Interviewer: The target is a bacterial YbjN domain-containing protein: MNNEKLQEIYASVGDSIQGKLGAWQFQVKDVTLISLTDTQHNRMRIISPIAESKDITDDLLKAAMVANFHTALDVKYAITNGVLWSVYTHPLKELSEDQVRDALSQVYKANVNFGSTFTSTALTFPAGTSTDKETVKKPKSSLKKKKA

The starting binder is a nanobody, numbered sequentially rather than by an antibody scheme: EVQLVESGGGLVQPGGSLRLSCAASGFLFISYAMSWVRQAPGKGLEWVATIHGFFGTTYYVDSVKGRFTISRDNAKKSLYLQMNSLRAEDTAVYYCARVSRIPGKYVPESYFDHRGQGTLVTVSS

The two are predicted to dock like this:
């Protein structure tokens, strides 16, 4: 993978692409994505700002830390300079086009799922919790209790 | 709710300087390109300058290049316009504006979905 191929991929999936080779900002629907490469050190990032950290409760930050282990998969929630981000980091040369497209999807989904499922994909792992079942949507009224 | 509040306007002599500020709230500031636009008496809105969110790339209308500097502080959610070598034709109400994010591959940077109340700049001897 290289900067020229990344630019082609980002132009095909994103809107309002801005920047230069190795430093892009673009939109996927209503979400801002940013990608950076460092060809000298063979690294790349895809990052997306989610929210200002001052607007996030401690409970939500703890849930994001738990999600980094379970449901965020290859991305992570992280804070820098007062902003919460979803972050993907990988060696550049070794990436395939399919891996880049998957990483874009994961970064995007981790952003939009913050505060709800905290997932980077529809796939969830059946961990040791009874609440790992996925559903389309919960009823707006109330949740039925699960009984053993 | 999105709020943009401009300040720093006033009366200044030709050749003088002013610094405009804009305080933003109610949205993820770093995600949006921001602009200054102005409206001279009896005229339509004129785009002045734009600055992109994360990378801070700047663009200016030709008439202000070399005299005006747009900047932003993402941590403070603030937009600025340093105006030097002011001329009588710079007299206008200056608005802080958020650049629209319209679906599609090409979005004109002159489309704005929110602007503040404006701050008046008068350049007069």
């Amino acid at each position: 993978m290289n900067n020229e191929k990344l630019q082609e991929i980002y132009a095909s999936v994103g809107d309002s692409i801005q920047g230069k080779l190795g430093a892009w900002q673009f939109q996927v629907k209503d979400v801002t994505l940013i990608s950076l490469t460092d060809t000298q050190h063979n690294r790349m990032r895809i990052i997306s700002p989610i929210a200002e950290s001052k607007d996030i409760t401690d409970d939500l930050l703890k849930a994001a830390m738990v999600a980094n282990f379970h449901t965020a998969l290859d991305v992570k929630y992280a804070i820098t300079n007062g902003v919460l981000w979803s972050v993907y980091t990988h060696p550049l040369k070794e990436l395939s086009e399919d891996q880049v497209r998957d990483a874009l999807s994961q970064v995007y989904k981790a952003n939009v799922n913050f505060g709800s499922t905290f997932t980077s994909t529809a796939l969830t792992f059946p961990a040791g919790t009874s609440t790992d079942k996925e559903t389309v949507k919960k009823p707006k009224s109330s949740l039925k209790k699960k009984k053993a | 709710e999105v709020q943009l509040v401009e300040s720093g306007g006033g009366l200044v002599q030709p050749g003088g300087s002013l610094r405009l500020s804009c305080a933003a709230s109610g949205f993820l500031f770093i995600s949006y390109a921001m602009s200054w636009v102005r409206q001279a008496p009896g005229k339509g809105l004129e785009w002045v300058a734009t600055i992109h969110g994360f990378f801070g790339t700047t663009y200016y209308v030709d008439s202000v290049k070399g005299r005006f500097t747009i900047s932003r502080d993402n941590a403070k959610k603030s937009l600025y316009l340093q105006m030097n070598s002011l001329r009588a034709e710079d007299t206008a109400v200056y608005y802080c504006a958020r650049v629209s994010r319209i679906p599609g591959k090409y979005v004109p940077e002159s489309y704005f979905d929110h602007r503040g109340q404006g701050t008046l700049v008068t350049v007069s001897s």

How does it sit?

Designer: The complexes are modeled, so every structure and binding outcome here is a prediction, not a measurement. In CDR1, Leu28 lies against target Pro49, Ile50 and Ala51, and Ile30 against target Pro49 and Trp85. In CDR2, Phe54 and Phe55 cover a largely hydrophobic strand surface, while His52 hydrogen-bonds to target Gln18. CDR3's Arg101 reaches target Gln27, and framework Lys77 forms a salt bridge with target Glu52.

Interviewer: What does F54S/R101K do?

Designer: Predicted affinity decreases, and the mutant cannot be placed reliably. Serine lacks the ring that meets target Ile34, Leu36, Ile47 and Trp85, and lysine may not reproduce arginine's hydrogen bonds to target Gln27, Asp30 and Thr32. Either substitution could be responsible.

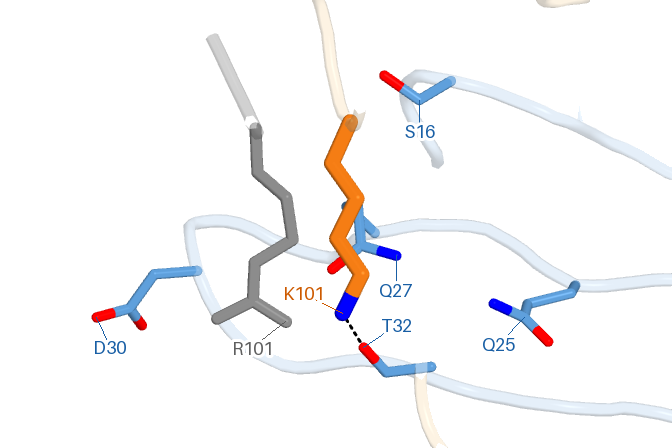
R101K near target Gln27, Asp30 and Thr32, with the old side chain gray, the new one orange and target residues blue. Each close-up shows one of several predicted models, with close polar atoms joined by dashes; a bond that most other predictions lack is treated as absent in the text.

Interviewer: And A33D/F54Y?

Designer: Predicted binding is improved, making this the incumbent, the design that further substitutions build on. Unlike alanine, Asp33 hydrogen-bonds to target Gln25. Tyr54 keeps the backbone bond to that glutamine and most of phenylalanine's packing. The pose also shifts, bringing binder Tyr106 against target Ser16 and Gln18. The added polar bond plausibly helps, though neither substitution is isolated.

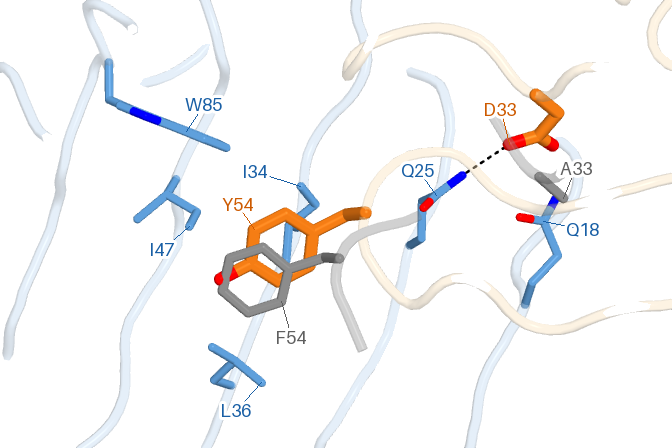
A33D/F54Y with target Gln25, Ile34, Ile47 and Trp85.

Interviewer: How does Y54H fare?

Designer: Predicted affinity decreases sharply, with no dependable pose. Histidine is smaller and more polar, probably a poor match for target Ile34, Ile47 and Trp85, where the tyrosine rests.

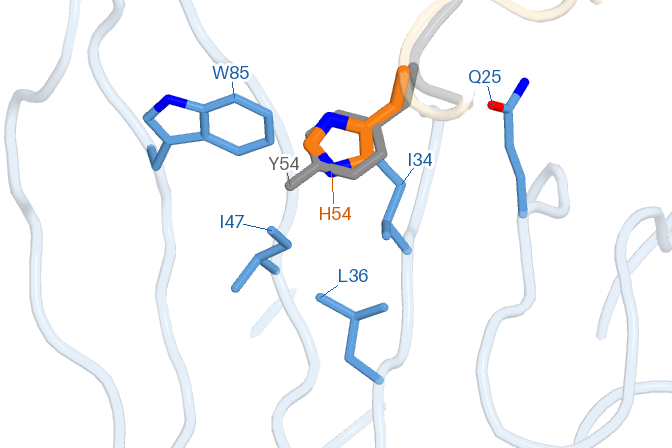
Y54H beside target Ile34, Ile47 and Trp85.

Interviewer: What about F55L?

Designer: Predicted affinity increases, and Leu55 is carried forward. It retains contact with target Ala23, Trp24 and Gln25 while giving up Ile34 and Leu36. Lost contacts hardly explain a gain, but a smaller hydrophobe may fit more easily beside binder Tyr54.

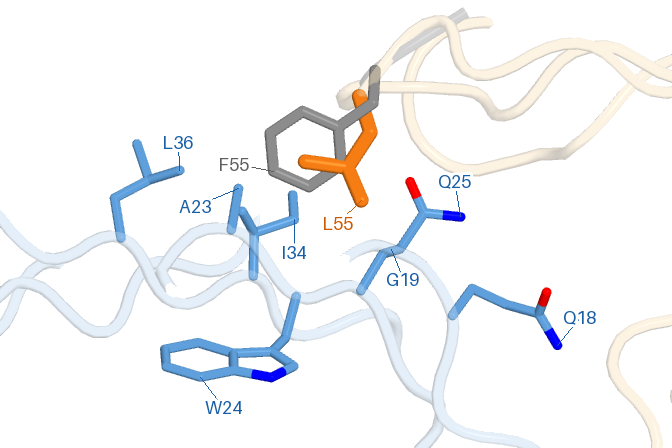
F55L among target Ala23, Trp24, Gln25, Ile34 and Leu36.

Interviewer: What happens with L28I/G53P?

Designer: Predicted binding is greatly reduced, and the mutant's placement is uncertain. Isoleucine's branching might disturb the fit against target Pro49, Ile50 and Ala51. Binder Gly53 only grazes target Gln25, but proline there could distort CDR2.

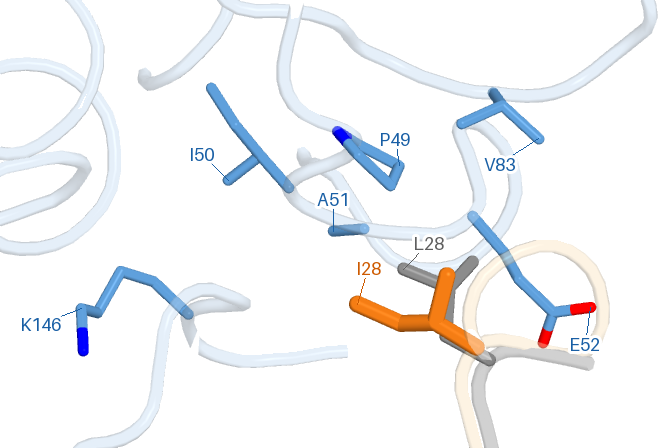
L28I beside target Pro49, Ile50 and Ala51.

Interviewer: And F27W/Y32A/G53P?

Designer: There is a large decrease in predicted affinity, and no trustworthy pose. Binder Phe27 and Tyr32 have no stable target contacts to lose, so loop shape may be at issue. Sharing G53P with the previous mutant makes proline a suspect, without proving it.

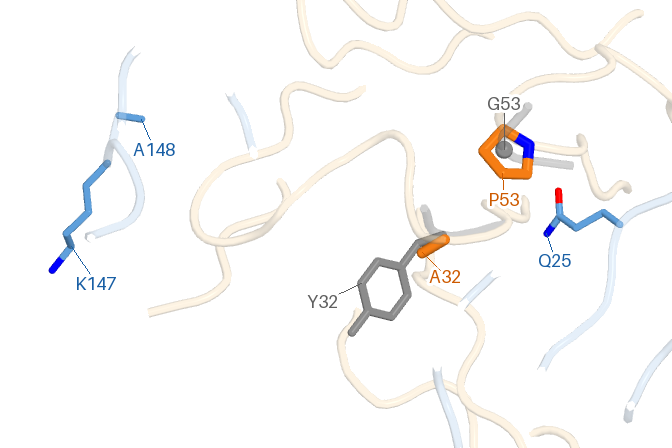
Y32A/G53P with target Gln25, Lys147 and Ala148.

Interviewer: What comes of H52P/V107Y?

Designer: Predicted binding is improved, and both substitutions join the incumbent. Pro52 touches target Gln18 without histidine's hydrogen bond, while binder Asp33 now bonds to that glutamine and Leu55 leans on it. Binder position 107 makes no lasting contact before or after. Binder Arg101 loses its bond to target Thr32, and binder Tyr106 leaves target Ser16. The rearrangement around Gln18 may outweigh those losses.

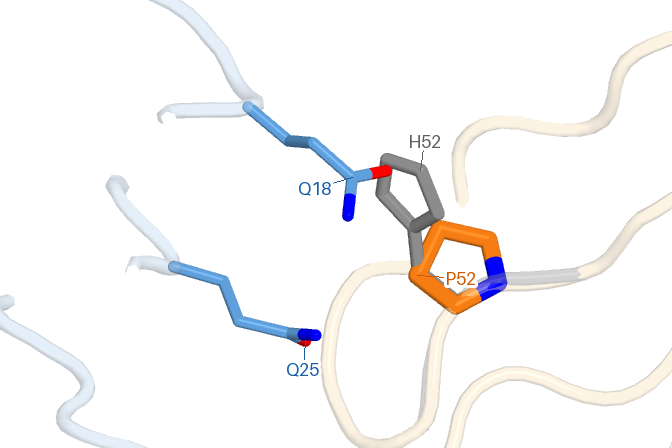
H52P near target Gln18 and Gln25, with the old binder laid onto the new pose.

Interviewer: How about Y32E/R101Q?

Designer: Predicted affinity decreases. Binder Arg101 lies against target Gln27 and bonds to the backbone of Asp30, whereas the shorter glutamine merely brushes target Ser16. That loss may matter, though binder Glu32, which makes no stable contact, could contribute indirectly.

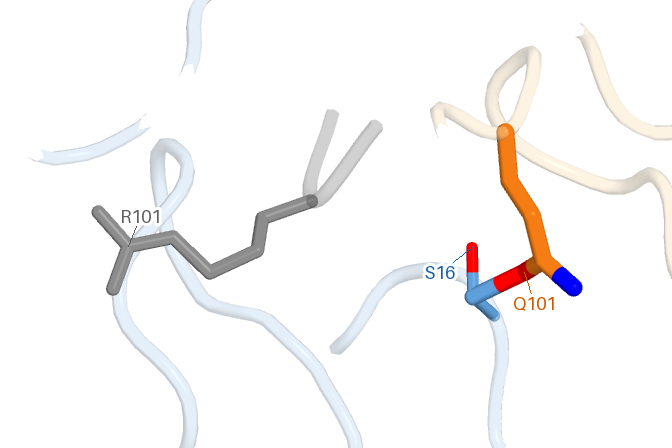
R101Q near target Ser16, with the old binder laid onto the new pose.

Interviewer: And Y54R?

Designer: Predicted binding is reduced severely, leaving no reliable pose. The incumbent's Tyr54 nestles against target Ile34, Leu36, Ile47 and Trp85, and burying a charge there is probably costly.

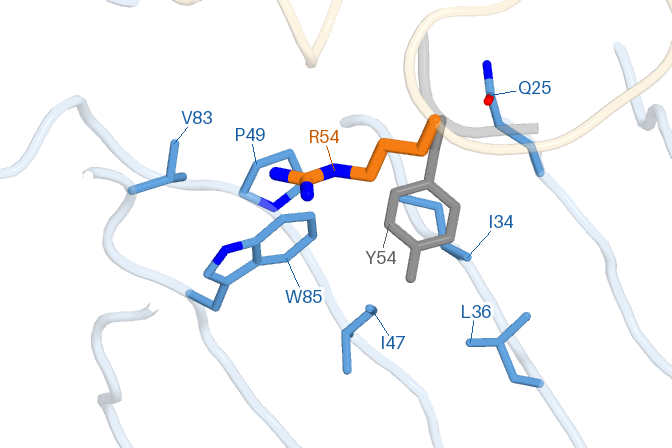
Y54R overlaid on the earlier pose, near target Ile34, Ile47 and Trp85.

Interviewer: What does Y32E/Y54Q give?

Designer: A steep decrease in predicted affinity. No convincing complex emerges, but glutamine presumably cannot replace an aromatic ring on that hydrophobic patch. The share owed to Y32E is unknown.

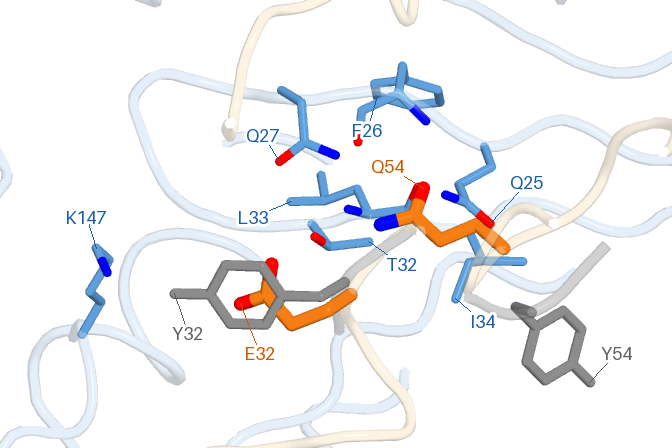
Y32E/Y54Q overlaid on the earlier pose, near target Gln25, Thr32 and Ile34.

Interviewer: What about L28T?

Designer: Predicted binding is reduced. Leucine spans target Pro49, Ile50 and Ala51, while threonine reaches only Ala51. This strand seems to prefer a longer, nonpolar side chain.

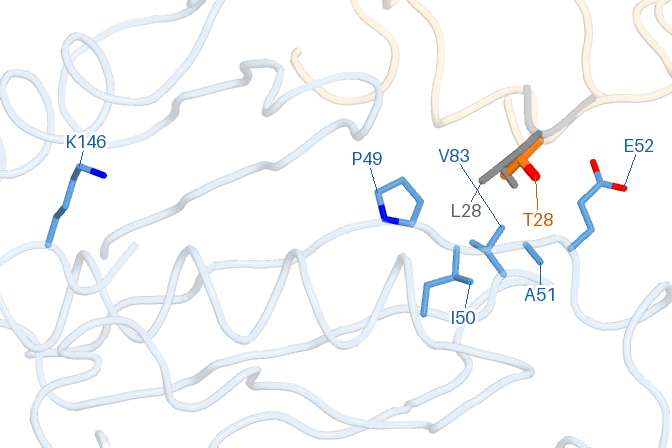
L28T beside target Pro49, Ile50 and Ala51.

Interviewer: And P52H/Y54F, restoring two starting residues?

Designer: Predicted affinity decreases. Binder Phe54 makes the same contacts as tyrosine. His52 regains its hydrogen bond to target Gln18, but binder Asp33 loses its own. The two may compete for that glutamine, although an effect of the missing tyrosine hydroxyl cannot be excluded.

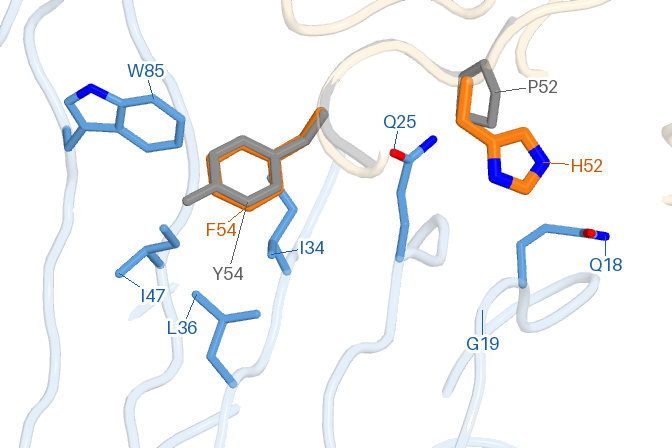
P52H/Y54F with target Gln18, Gln25, Ile34 and Trp85.

Interviewer: How does Y54P/R101Q do?

Designer: Predicted binding is greatly reduced, and the pose is unresolved. Proline removes the aromatic ring and constrains a backbone that bonds to target Gln25, while glutamine may forfeit arginine's reach to target Asp30. Both could contribute.

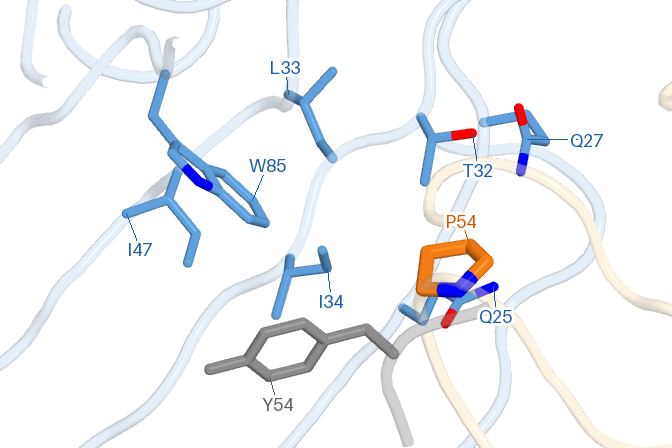
Y54P overlaid on the earlier pose, near target Gln25, Ile34 and Trp85.

Interviewer: What happens with R101Y/Y106D/P108R?

Designer: Predicted affinity increases, and this mutant becomes the incumbent. Tyr101 gives up the bond to target Asp30 but keeps Gln27, adds packing against Ser16 and hydrogen-bonds to Gln18. Binder Asp106 only skims target Ser16, and binder Arg108 has no stable target partner. The pose shifts, so binder Tyr59 bonds to target Gln18 and binder Tyr107 settles against it as Pro52 withdraws. The backbone of binder Gly104 also bonds to target Asp15. Fuller engagement of this polar loop may explain the gain, which belongs to the substitutions jointly.

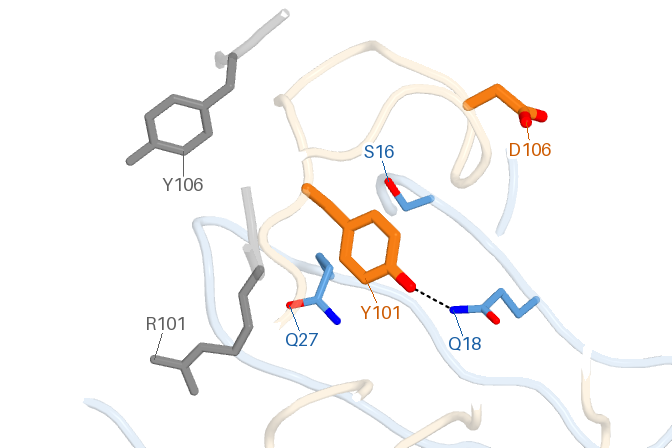
R101Y/Y106D near target Ser16, Gln18 and Gln27, with the old binder laid onto the new pose.

Interviewer: And L55F/Y107I?

Designer: Predicted binding is reduced sharply. Phe55 reaches target Ile34 and Leu36 but stops packing against Gln18 and Gln25. Ile107 keeps little of tyrosine's contact with target Ser16 and Gln18. As the pose moves, binder Leu28, Ile30 and Tyr54 lose target Glu52, Val83 and Leu36, respectively.

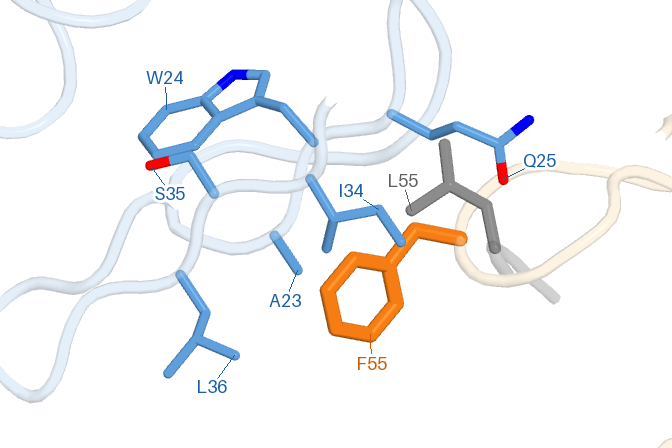
L55F near target Trp24, Ile34 and Leu36, with the old binder laid onto the new pose.

Interviewer: What about L55F alone?

Designer: Predicted affinity decreases, though less steeply. The same contacts change at binder positions 28, 30, 54 and 55, suggesting that phenylalanine crowds Tyr54 away from target Leu36. The larger drop with Y107I implies that binder Tyr107 is useful, at least alongside Phe55.

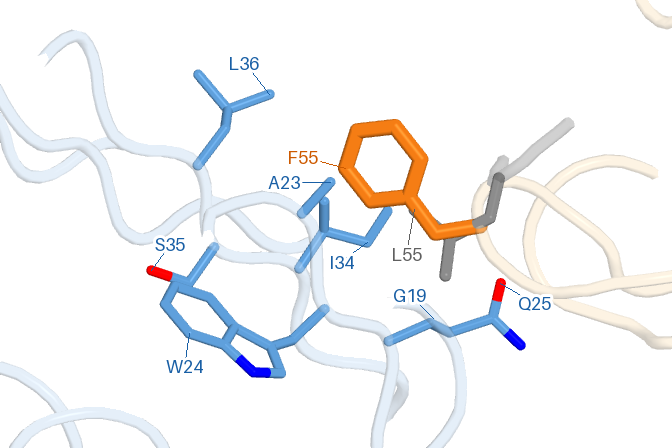
L55F among target Ala23, Trp24, Ile34 and Leu36.

Interviewer: How does G26L/R98F fare?

Designer: Predicted binding is strongly reduced, with no credible pose. Neither original binder residue holds the target steadily, so contacts don't explain it. They may support the shapes of CDR1 and CDR3.

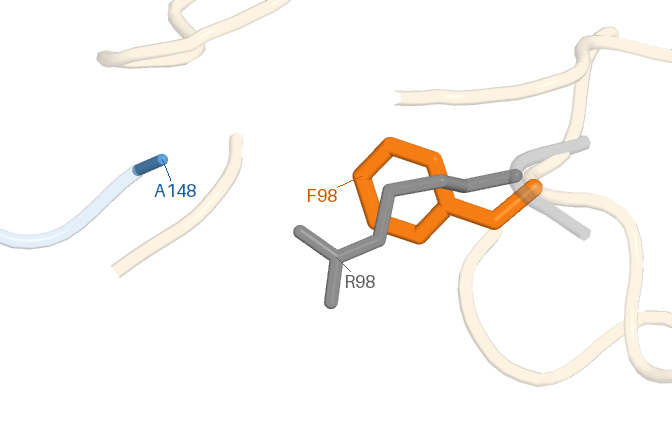
R98F overlaid on the earlier pose, with target Ala148.

Interviewer: And L28F?

Designer: Predicted affinity decreases. The ring keeps leucine's contacts and adds target Val83, and binder Tyr59 gains a bond to the backbone of target Gly19. However, binder Ile30, Tyr54 and Leu55 lose target Pro49, Leu36 and Gln18, respectively. Extra bulk here appears to loosen packing elsewhere.

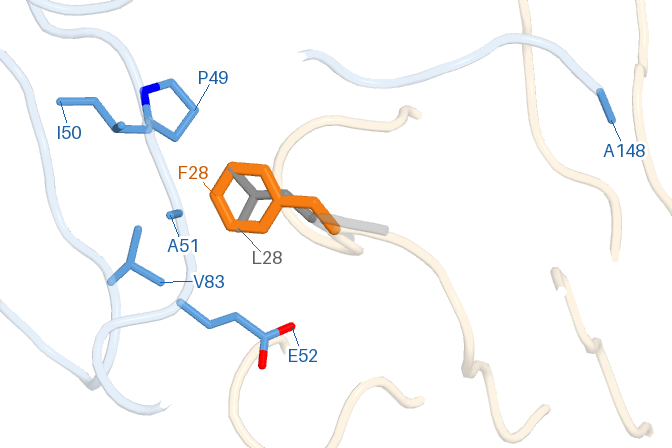
L28F beside target Pro49, Ala51, Glu52 and Val83.

Interviewer: Which design comes out best overall?

Designer: The incumbent carrying A33D/H52P/F54Y/F55L/R101Y/Y106D/V107Y/P108R. Its predicted binding is greatly improved over the start, and its interface is modeled with moderate confidence. Its sequence is: EVQLVESGGGLVQPGGSLRLSCAASGFLFISYDMSWVRQAPGKGLEWVATIPGYLGTTYYVDSVKGRFTISRDNAKKSLYLQMNSLRAEDTAVYYCARVSYIPGKDYRESYFDHRGQGTLVTVSS

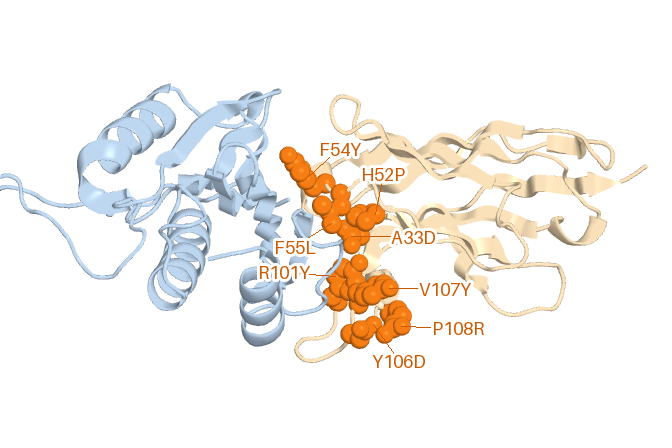
The whole final complex, with the target pale blue, the binder pale orange and side chains that differ from the start as orange spheres.

Interviewer: So what does this target want from a binder?

Designer: The predictions favor a fitted hydrophobic center with hydrogen bonds beside it. Binder position 54 suits a large aromatic, tyrosine in the best design, against target Ile34, Leu36, Ile47 and Trp85. Leucine is favored over phenylalanine at binder positions 28 and 55, and over threonine at 28.

On the polar side, they favor binder Asp33 bridging target Gln18 and Gln25, with proline at binder position 52 and tyrosines at 101 and 107 against target Ser16 and Gln18, although these all arrive in combinations.

They argue against charged or smaller polar residues at binder position 54 and extra bulk at 28 or 55. More tentatively, they discourage proline at binder position 53 and the paired replacement of binder Gly26 and Arg98, which may shape the loops without gripping the target.